A phenylalanine lies amid the helical surface considered here, with methionines, alanines and acidic side chains around it. It belongs to the target, a WXG100 family type VII secretion protein from Chloroflexota, and the binder is an antibody Fv. All structures and outcomes here are computed predictions, which real binding may not follow.

The target: MNDDITVMDLNATEDASMMLANVFDEIQKQMAMVQMALQFIEENGRGKWLDAVRDDVDMLQLQLTESAALTADISDYLFDMVNTFRGDSEYVDGDDLEDYE

The starting antibody: VH: DVQLQESGPSLVKPSQTLSLTCSVTGDRISRIRSSWIRKFPGNRLEYMGYVRFDGATNYNPSLKSRISITRDTSKNQYYLDLNSVTTEDTATYYCANGRDIYWGQGTLVTVSA VL: DIVLTQSPATLSVTPGNSVSLSCRASQSVWGFLHWYQQKSHESPRLLIKFASKLLSGIPSRFSGSGSGTDFTLSINSVETEDFGMYFCQQELNGPFTFGGGTKLEIK

In silico complex, binder last:
């Protein structure tokens, strides 16, 4: 029999997945705030400086969108791992780790 | 394997409360967010709202104080309550989980006198 | 509310040909645009998230592009199982909204 045992604290891993879901929500909220700020500036200003601001905001949104997408992917991956390990008899639940010390 | 199943009445009278249950197997209800979406006759989809793993909610403002989405983690279920329904609330109601990757089969609810 | 306008409303295609479906937002949703398929008597199925990220298990003939207000779902060499409704959905700002859909049907 293979002695490789995957050790995962399922409750801790699920908590980490949920924390990353919260990070995703915070990124989304901050992006909405940036959109509102840009709209306010565009309604109250004009000139070449506004074009430069818009270009910088466009770059910012690209970075935040990718960060949000990656955060969601990591959160979902951790959740899927927890779900898989709860159905797999080859792992040790984190609540059981003390039995091996 | 995540499976979702909607349950509740298929017929509701106007002015009553529509109450639906989403039962989740193969996943814990406390995951990320748990959503309700409905499809009206004529293929129009409306995102009604969601409840998060921590109990926080996000509701479509068009539903204002009529909507409540709650969860019971001990039963691995979450719920939709829609108050003061009218015939315009007739729709197929879907529950969804995993950032709307996993969907129930949908349940048709008709609001009629 | 952010309005998503999908065009065309109906697209008739012979299997084997390629198509593009359009989704236009009334204001920028940046990259927070998702594509769903719904076949008759089935639940919606997420195909593409964040404009261009294909979900696992979705055939590679599906692809998405765009950002801001203009988005495209492309199907290269349509197969008979691809016929049905296609919806775009934005997730940048509440309420989250769907487009009116494009019906893909056999010519």
């Amino acid at each position: 029999m293979n002695d490789d045992i995957t050790v995962m604290d399922l409750n801790a891993t699920e908590d980490a997945s949920m924390m990353l879901a919260n990070v995703f929500d915070e990124i989304q909220k901050q992006m909405a705030m940036v959109q509102m700020a840009l709209q306010f500036i565009e309604e109250n200003g004009r000139g070449k400086w506004l074009d430069a601001v818009r270009d910088d905001v466009d770059m910012l949104q690209l970075q935040l969108t990718e960060s949000a997408a990656l955060t969601a992917d990591i959160s979902d991956y951790l959740f899927d791992m927890v779900n898989t390990f709860r159905g797999d008899s080859e792992y040790v639940d984190g609540d059981d780790l003390e039995d091996y010390e | 394997d995540v499976q979702l199943q909607e349950s509740g009445p298929s017929l509701v009278k106007p002015s009553q409360t529509l109450s639906l249950t989403c039962s989740v197997t193969g996943d814990r209800i406390s995951r990320i967010r748990s959503s309700w979406i409905r499809k009206f006759p004529g293929n129009r989809l409306e995102y009604m709202g969601y409840v998060r793993f921590d109990g926080a909610t996000n509701y479509n403002p068009s539903l204002k104080s009529r909507i409540s989405i709650t969860r019971d983690t001990s039963k691995n279920q979450y719920y939709l309550d829609l108050n003061s329904v009218t015939t315009e609330d007739t729709a197929t109601y879907y529950c969804a989980n995993g950032r709307d990757i996993y969907w129930g089969q949908g349940t048709l609810v008709t609001v009629s006198a | 509310d952010i309005v998503l306008t999908q065009s065309p409303a109906t697209l008739s295609v012979t299997p084997g040909n390629s198509v593009s479906l359009s989704c236009r937002a009334s204001q920028s949703v940046w990259g927070f645009l998702h594509w769903y398929q719904q076949k008759s008597h089935e639940s919606p199925r997420l195909l593409i998230k964040f404009a261009s990220k294909l979900l696992s298990g979705i055939p590679s003939r599906f692809s998405g592009s765009g950002s801001g207000t203009d988005f495209t779902l492309s199907i290269n060499s349509v197969e008979t199982e691809d016929f049905g409704m296609y919806f775009c959905q934005q997730e940048l700002n509440g309420p989250f909204t769907f487009g009116g859909g494009t019906k893909l049907e056999i010519k």

H: and L: mark the antibody's heavy and light chains, each numbered sequentially, and unprefixed residues are the target's. Every design is built on, and compared with, the best so far, called the working design.

Imagine a design differing from the start only by H:p.Arg52Tyr + H:p.Tyr102Leu. H:Arg52, in CDR-H2, hydrogen-bonds to Asn22 and pairs with Asp25, while H:Tyr102 grazes Asp80. How would affinity compare? It is predicted to be roughly unchanged, so the start stays. The new tyrosine rests against Asp25, perhaps compensating for the lost bonds, and the leucine makes no lasting contact.

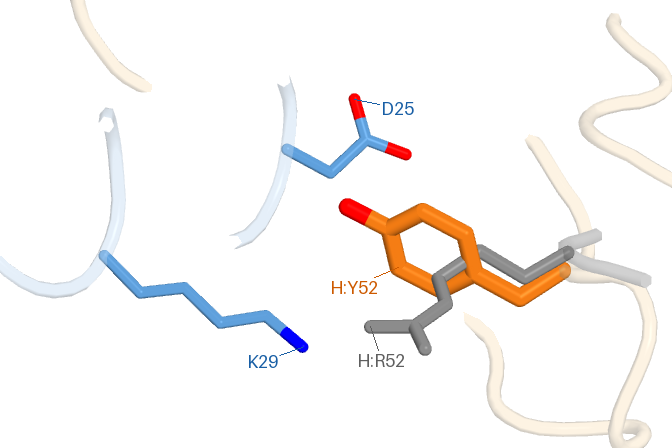
H:p.Arg52Tyr near Asp25 and Lys29, with the old side chain gray, the new one orange and target residues blue. Only one of the repeated predictions is pictured each time, with dashes for its possible hydrogen bonds; only those that persist from model to model count as bonds in the text.

H:Ser34 has no regular partner on the target. What does H:p.Ser34Trp + H:p.Arg52Leu do to binding, given that arginine's bonds to Asn22 and Asp25? It impairs it, by prediction. The model cannot place this antibody reliably, so crowding by tryptophan and lost polar bonds both remain possible causes.

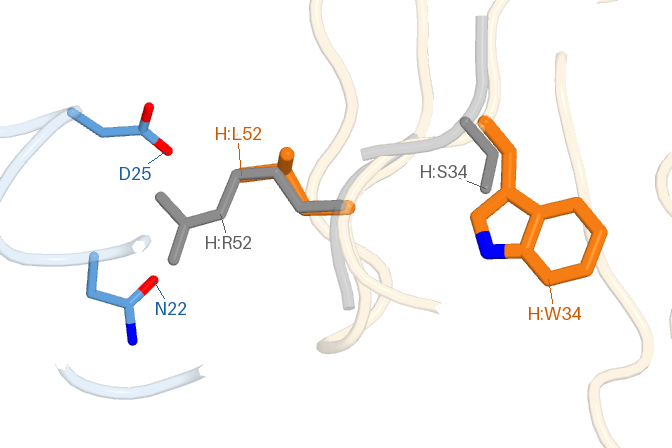
H:p.Ser34Trp + H:p.Arg52Leu, with Asn22 and Asp25.

Is binding diminished by H:p.Arg52Leu + H:p.Tyr102His, which replaces the same arginine and the tyrosine skimming Asp80? Yes, the predicted loss is large, again without a trustworthy structure. The shared leucine is suspect, since it lacks the reach and polar tip of arginine or tyrosine, but it is never tested alone.

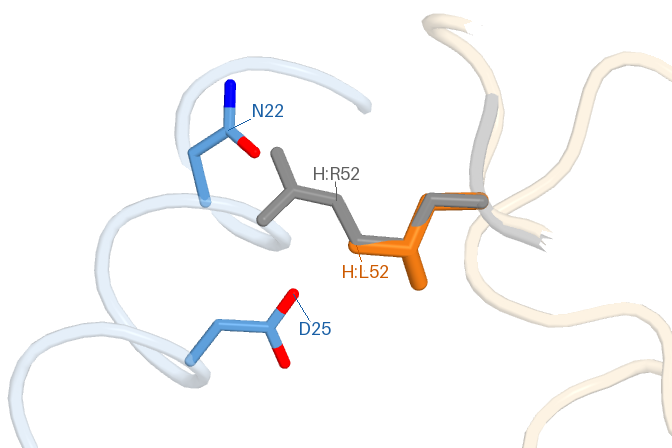
H:p.Arg52Leu, with Asn22 and Asp25.

H:Arg28, in CDR-H1, pairs with Glu14 but lies near the like-charged Arg86, and L:Glu91, in CDR-L3, makes a backbone hydrogen bond with Gln28. Is H:p.Arg28Lys + L:p.Glu91Arg beneficial, detrimental or neutral? Neutral, the model says, and it is not kept. Both new residues touch the target only lightly, but H:Arg33 gains a salt bridge to Asp25, possibly offsetting the losses.

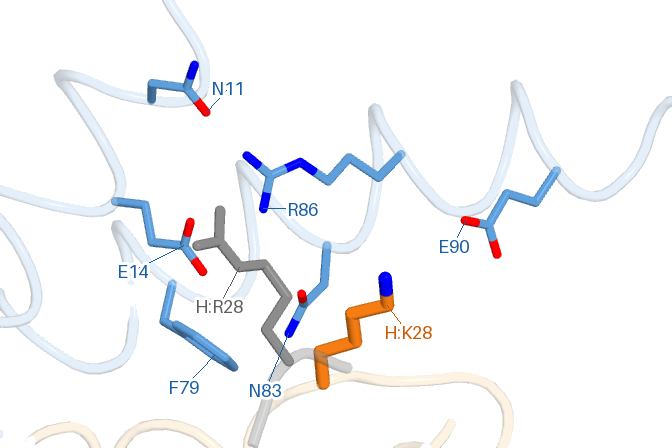
H:p.Arg28Lys, with Glu14, Phe79, Asn83 and Arg86.

What should we expect from H:p.Arg31Met + L:p.Phe50Leu, where the arginine pairs with Asp80 and the CDR-L2 phenylalanine lies against Phe24 and Ala69? Binding is likely impaired. Leucine keeps both neighbours, whereas methionine finds no stable partner. The missing salt bridge is a plausible cause, though the smaller leucine may contribute.

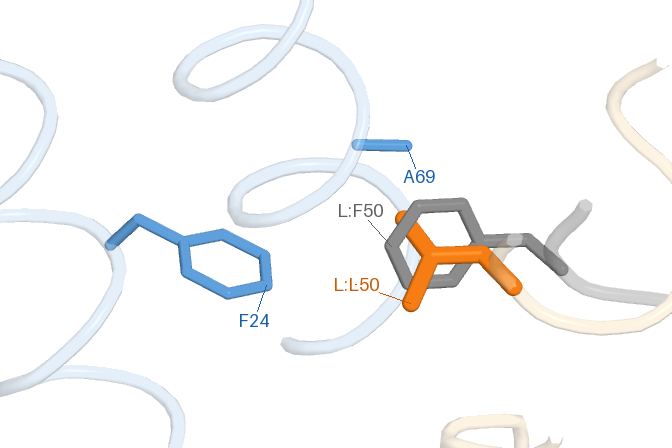
L:p.Phe50Leu, with Phe24 and Ala69.

Does H:p.Arg31Gln + L:p.Gly31His, replacing that partner of Asp80 and a CDR-L1 glycine skirting Gln61 and Thr65, bind worse than the working design? Yes, it is predicted to. Glutamine only brushes Met18, histidine presses on Thr65, and L:Lys53 loses its salt bridge to Glu66. Leaving Asp80 unpaired may again be costly.

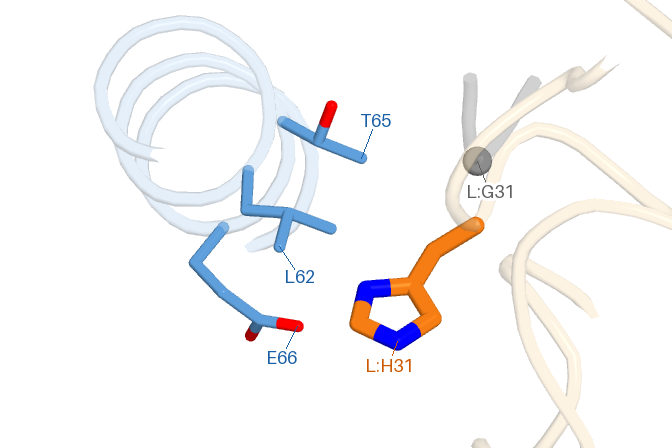
L:p.Gly31His, with Leu62, Thr65 and Glu66.

H:Arg99, in CDR-H3, lies along Phe24 and Ala72 and pairs with Asp76. How would affinity compare after H:p.Arg28Lys + H:p.Arg99Ser, which also alters the partner of Glu14? The prediction is much lower affinity, with no dependable placement. The lysine was tolerated earlier, so suspicion falls on serine, which is too short for the packing and has no charge for the salt bridge.

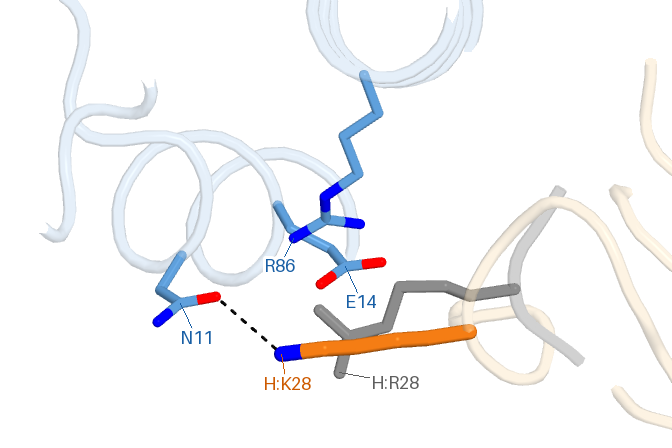
H:p.Arg28Lys, with Asn11, Glu14 and Arg86.

And what does H:p.Arg28Lys + H:p.Arg99Asp, at those same partners of Glu14 and Asp76, do to binding? It severely impairs it in the model, which again settles on no arrangement. Aspartate would bring negative charge toward Asp76, and the two designs together suggest that H:Arg99 is an anchor.

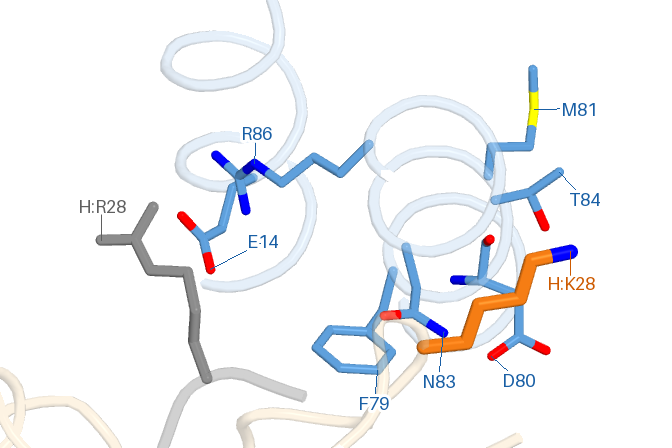
H:p.Arg28Lys laid onto the earlier design's pose, with Glu14, Phe79, Asn83 and Arg86.

Is binding diminished by H:p.Arg28Phe + L:p.Phe50Asn, which replaces the arginine at Glu14 and the ring against Phe24 and Ala69? Yes, in the prediction. The antibody shifts, with the new phenylalanine meeting Glu14, Phe79, Asn83 and Arg86, and the asparagine touching only Ala69. That added packing apparently fails to repay lost salt bridges and the lost ring at Phe24.

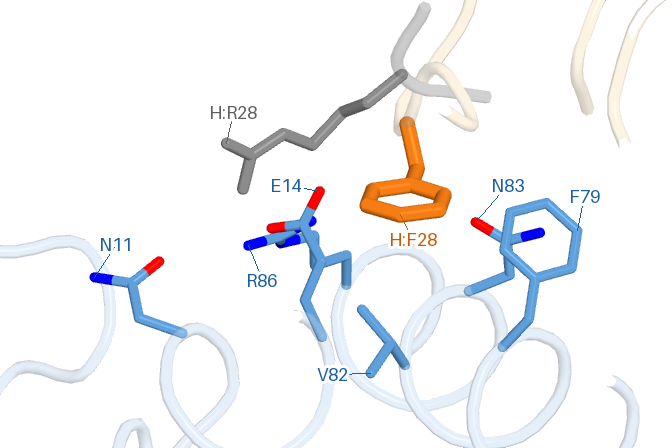
H:p.Arg28Phe, with Glu14, Phe79, Asn83 and Arg86.

H:Ile32 sits against Ala21, and H:Phe53 against Met18 and Asn22. Is H:p.Ile32Gln + H:p.Phe53Leu beneficial, detrimental or neutral? It is predicted to be strongly detrimental. Both changes alter the cover over a largely nonpolar patch, but without a reliable structure the blame cannot be divided.

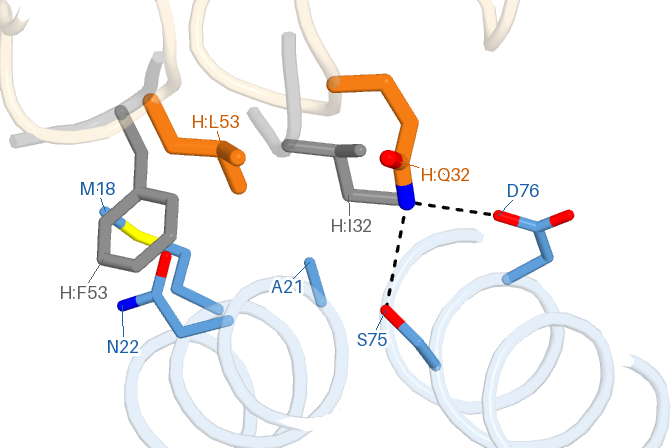
H:p.Ile32Gln + H:p.Phe53Leu, with Met18, Ala21 and Asn22.

What should we expect from H:p.Ile32Arg + L:p.Glu91Gln, at the contact with Ala21 and the backbone bond with Gln28? Binding is likely improved, and this becomes the working design. H:Arg32 reaches both Asp76 and Asp80 and leans on Phe79, while H:Arg31 now pairs with Glu14. L:Gln91 hardly meets Gln28, whose bond passes to L:Leu92. The new salt bridges seem the best explanation, though shedding a negative charge may also help against this acidic target.

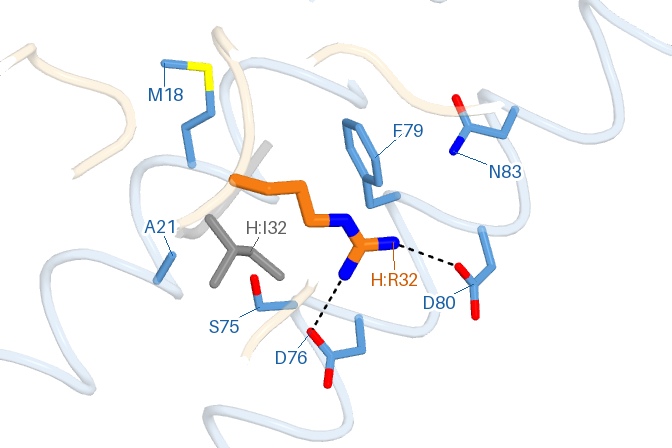
H:p.Ile32Arg, with Ala21, Asp76, Phe79 and Asp80.

H:Arg28 now only grazes Glu14, as L:Gly31 does Gln61 and Thr65. Does H:p.Arg28Tyr + L:p.Gly31Leu bind worse? Yes, according to the model. Tyrosine merely brushes Asn83, leucine meets Thr65, and neighbouring L:Phe32 loses Phe24. As with histidine, a side chain in place of this glycine may disturb nearby contacts, although the lost arginine could also matter.

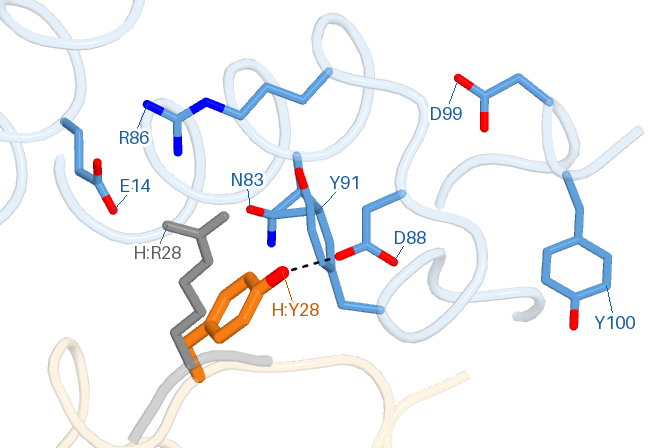
H:p.Arg28Tyr, with Glu14, Asn83 and Arg86.

Imagine H:p.Arg32Gly + L:p.Phe50Arg, replacing the link to Asp76, Asp80 and Phe79 and the ring against Phe24 and Ala69. How would affinity compare? It is predicted to be lower. Glycine scarcely reaches Ala21, and the antibody shifts. L:Arg50 pairs with Asp73 but leaves Phe24, so the new salt bridge appears insufficient to cover the losses.

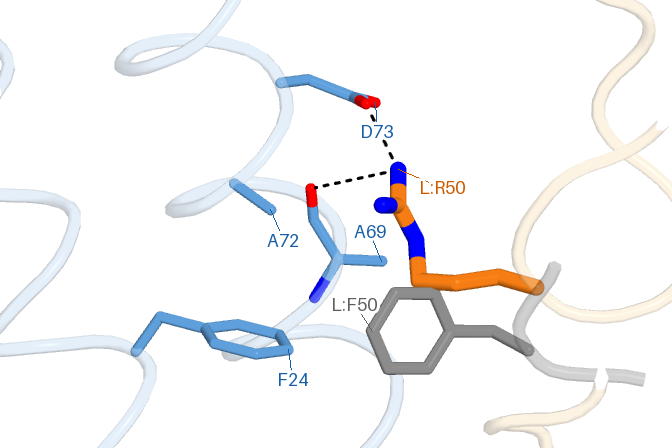
L:p.Phe50Arg, with Phe24, Ala69 and Asp73.

H:Arg31 now lies against Met18 and Phe79 and pairs with Glu14, close to Arg86, while L:Asn93 skims Gln28, Ala32 and Met36. What does H:p.Arg31His + L:p.Asn93Ile do to binding? It improves it, by prediction, and both changes are carried forward. Histidine keeps the packing without the charge conflict, H:Arg28 takes over the salt bridge to Glu14, and isoleucine settles against Ala32, Gln35 and Met36. Either change could be responsible, and H:Arg31 is probably dispensable now because H:Arg32 covers Asp80.

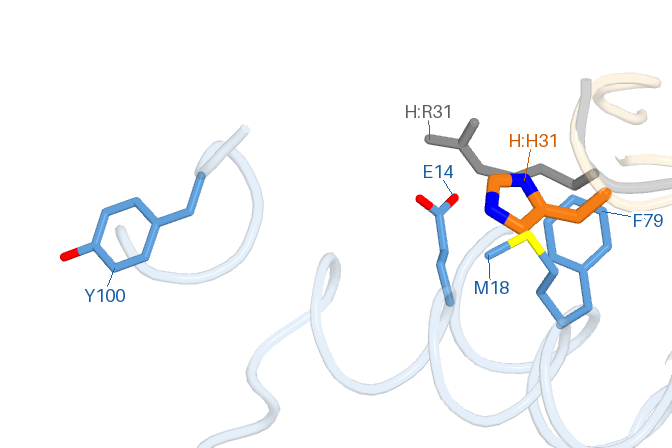
H:p.Arg31His, with Glu14, Met18 and Phe79.

L:Phe32 sits among Phe24, Gln28, Met31 and Thr65, and L:Gln91 lightly touches Gln28. Is binding diminished by L:p.Phe32Trp + L:p.Gln91Tyr? No, it is predicted to be enhanced, giving a new working design. Tryptophan keeps those neighbours, reaches Ala68 and hydrogen-bonds to Thr65, while L:Tyr91 makes a backbone bond with Gln28. A larger ring with a hydrogen-bond donor seems to suit this partly polar pocket, though the tyrosine may share the credit.

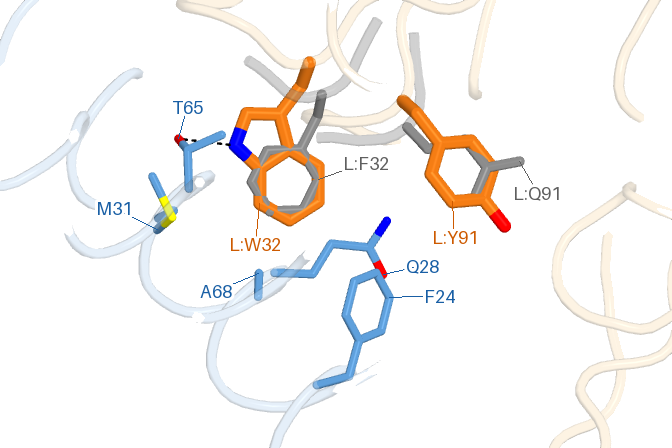
L:p.Phe32Trp + L:p.Gln91Tyr, with Phe24, Gln28, Met31, Thr65 and Ala68.

H:Ser30 grazes Phe79, and H:Phe53 covers Met18, Ala21 and Asn22. Is H:p.Ser30Thr + H:p.Phe53Leu beneficial, detrimental or neutral? Neutral in the model, so it is set aside. Threonine brushes Met18, and leucine still covers Met18 and Ala21. That tolerance suggests that glutamine at H:32 was the greater problem when this leucine appeared before, although the surroundings have since changed.

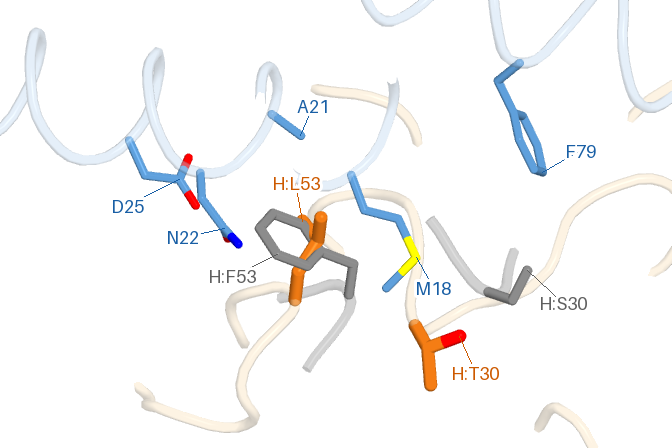
H:p.Ser30Thr + H:p.Phe53Leu, with Met18, Ala21, Asn22 and Phe79.

H:Arg33 pairs with Asp25 and hydrogen-bonds to Gln28, while L:Phe50 rests on Phe24, Thr65 and Ala69. What should we expect from H:p.Arg33Leu + L:p.Phe50Glu? Binding is likely much impaired. Leucine has no lasting contact, and glutamate only skims Ala69. Lost polar bonds and an acid beside a nonpolar patch on an acidic surface probably both hurt.

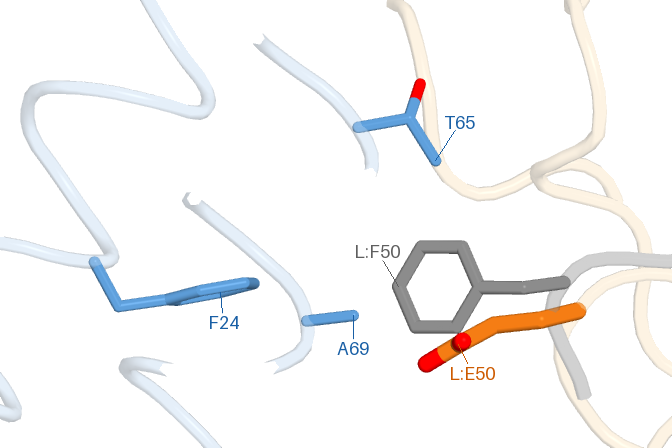
L:p.Phe50Glu, with Phe24, Thr65 and Ala69.

The best design overall therefore carries H:p.Arg31His + H:p.Ile32Arg + L:p.Phe32Trp + L:p.Glu91Tyr + L:p.Asn93Ile. It is predicted to bind far better than the start, with a confidently modelled interface.

Its sequence: VH: DVQLQESGPSLVKPSQTLSLTCSVTGDRISHRRSSWIRKFPGNRLEYMGYVRFDGATNYNPSLKSRISITRDTSKNQYYLDLNSVTTEDTATYYCANGRDIYWGQGTLVTVSA VL: DIVLTQSPATLSVTPGNSVSLSCRASQSVWGWLHWYQQKSHESPRLLIKFASKLLSGIPSRFSGSGSGTDFTLSINSVETEDFGMYFCQQYLIGPFTFGGGTKLEIK

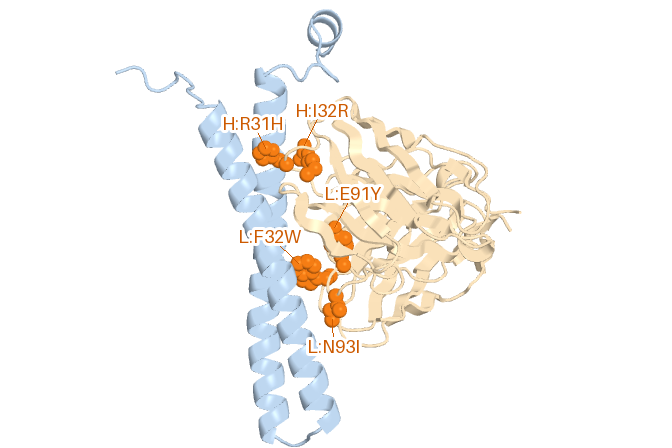
The whole final complex, with the target pale blue, the binder pale orange and the side chains that differ from the start as orange spheres.

So what does this target want? Since the changes came in pairs, each preference is an inference. The predictions favor long, positive side chains at its acids: H:Arg99 at Asp76, H:Arg32 across Asp76 and Asp80, and H:Arg33 at Asp25, supported by L:Lys49 at Asp73 and L:Lys53 at Glu66. H:52 accepts arginine or tyrosine, and H:28 arginine or lysine. Histidine suits H:31, near Arg86, once Asp80 has another partner.

On the nonpolar surfaces, the predictions favor rings around Phe24 and Met31, namely L:Trp32 and L:Phe50, alongside the untested L:Trp30 and with tyrosine at L:91. Isoleucine at L:93 suits Ala32 and Met36, and phenylalanine or leucine at H:53 covers Met18 and Ala21. They argue against short or acidic residues at H:99, leucine at H:33 or H:52, glutamine or glycine at H:32, bulk at L:31, and giving up the ring at L:50.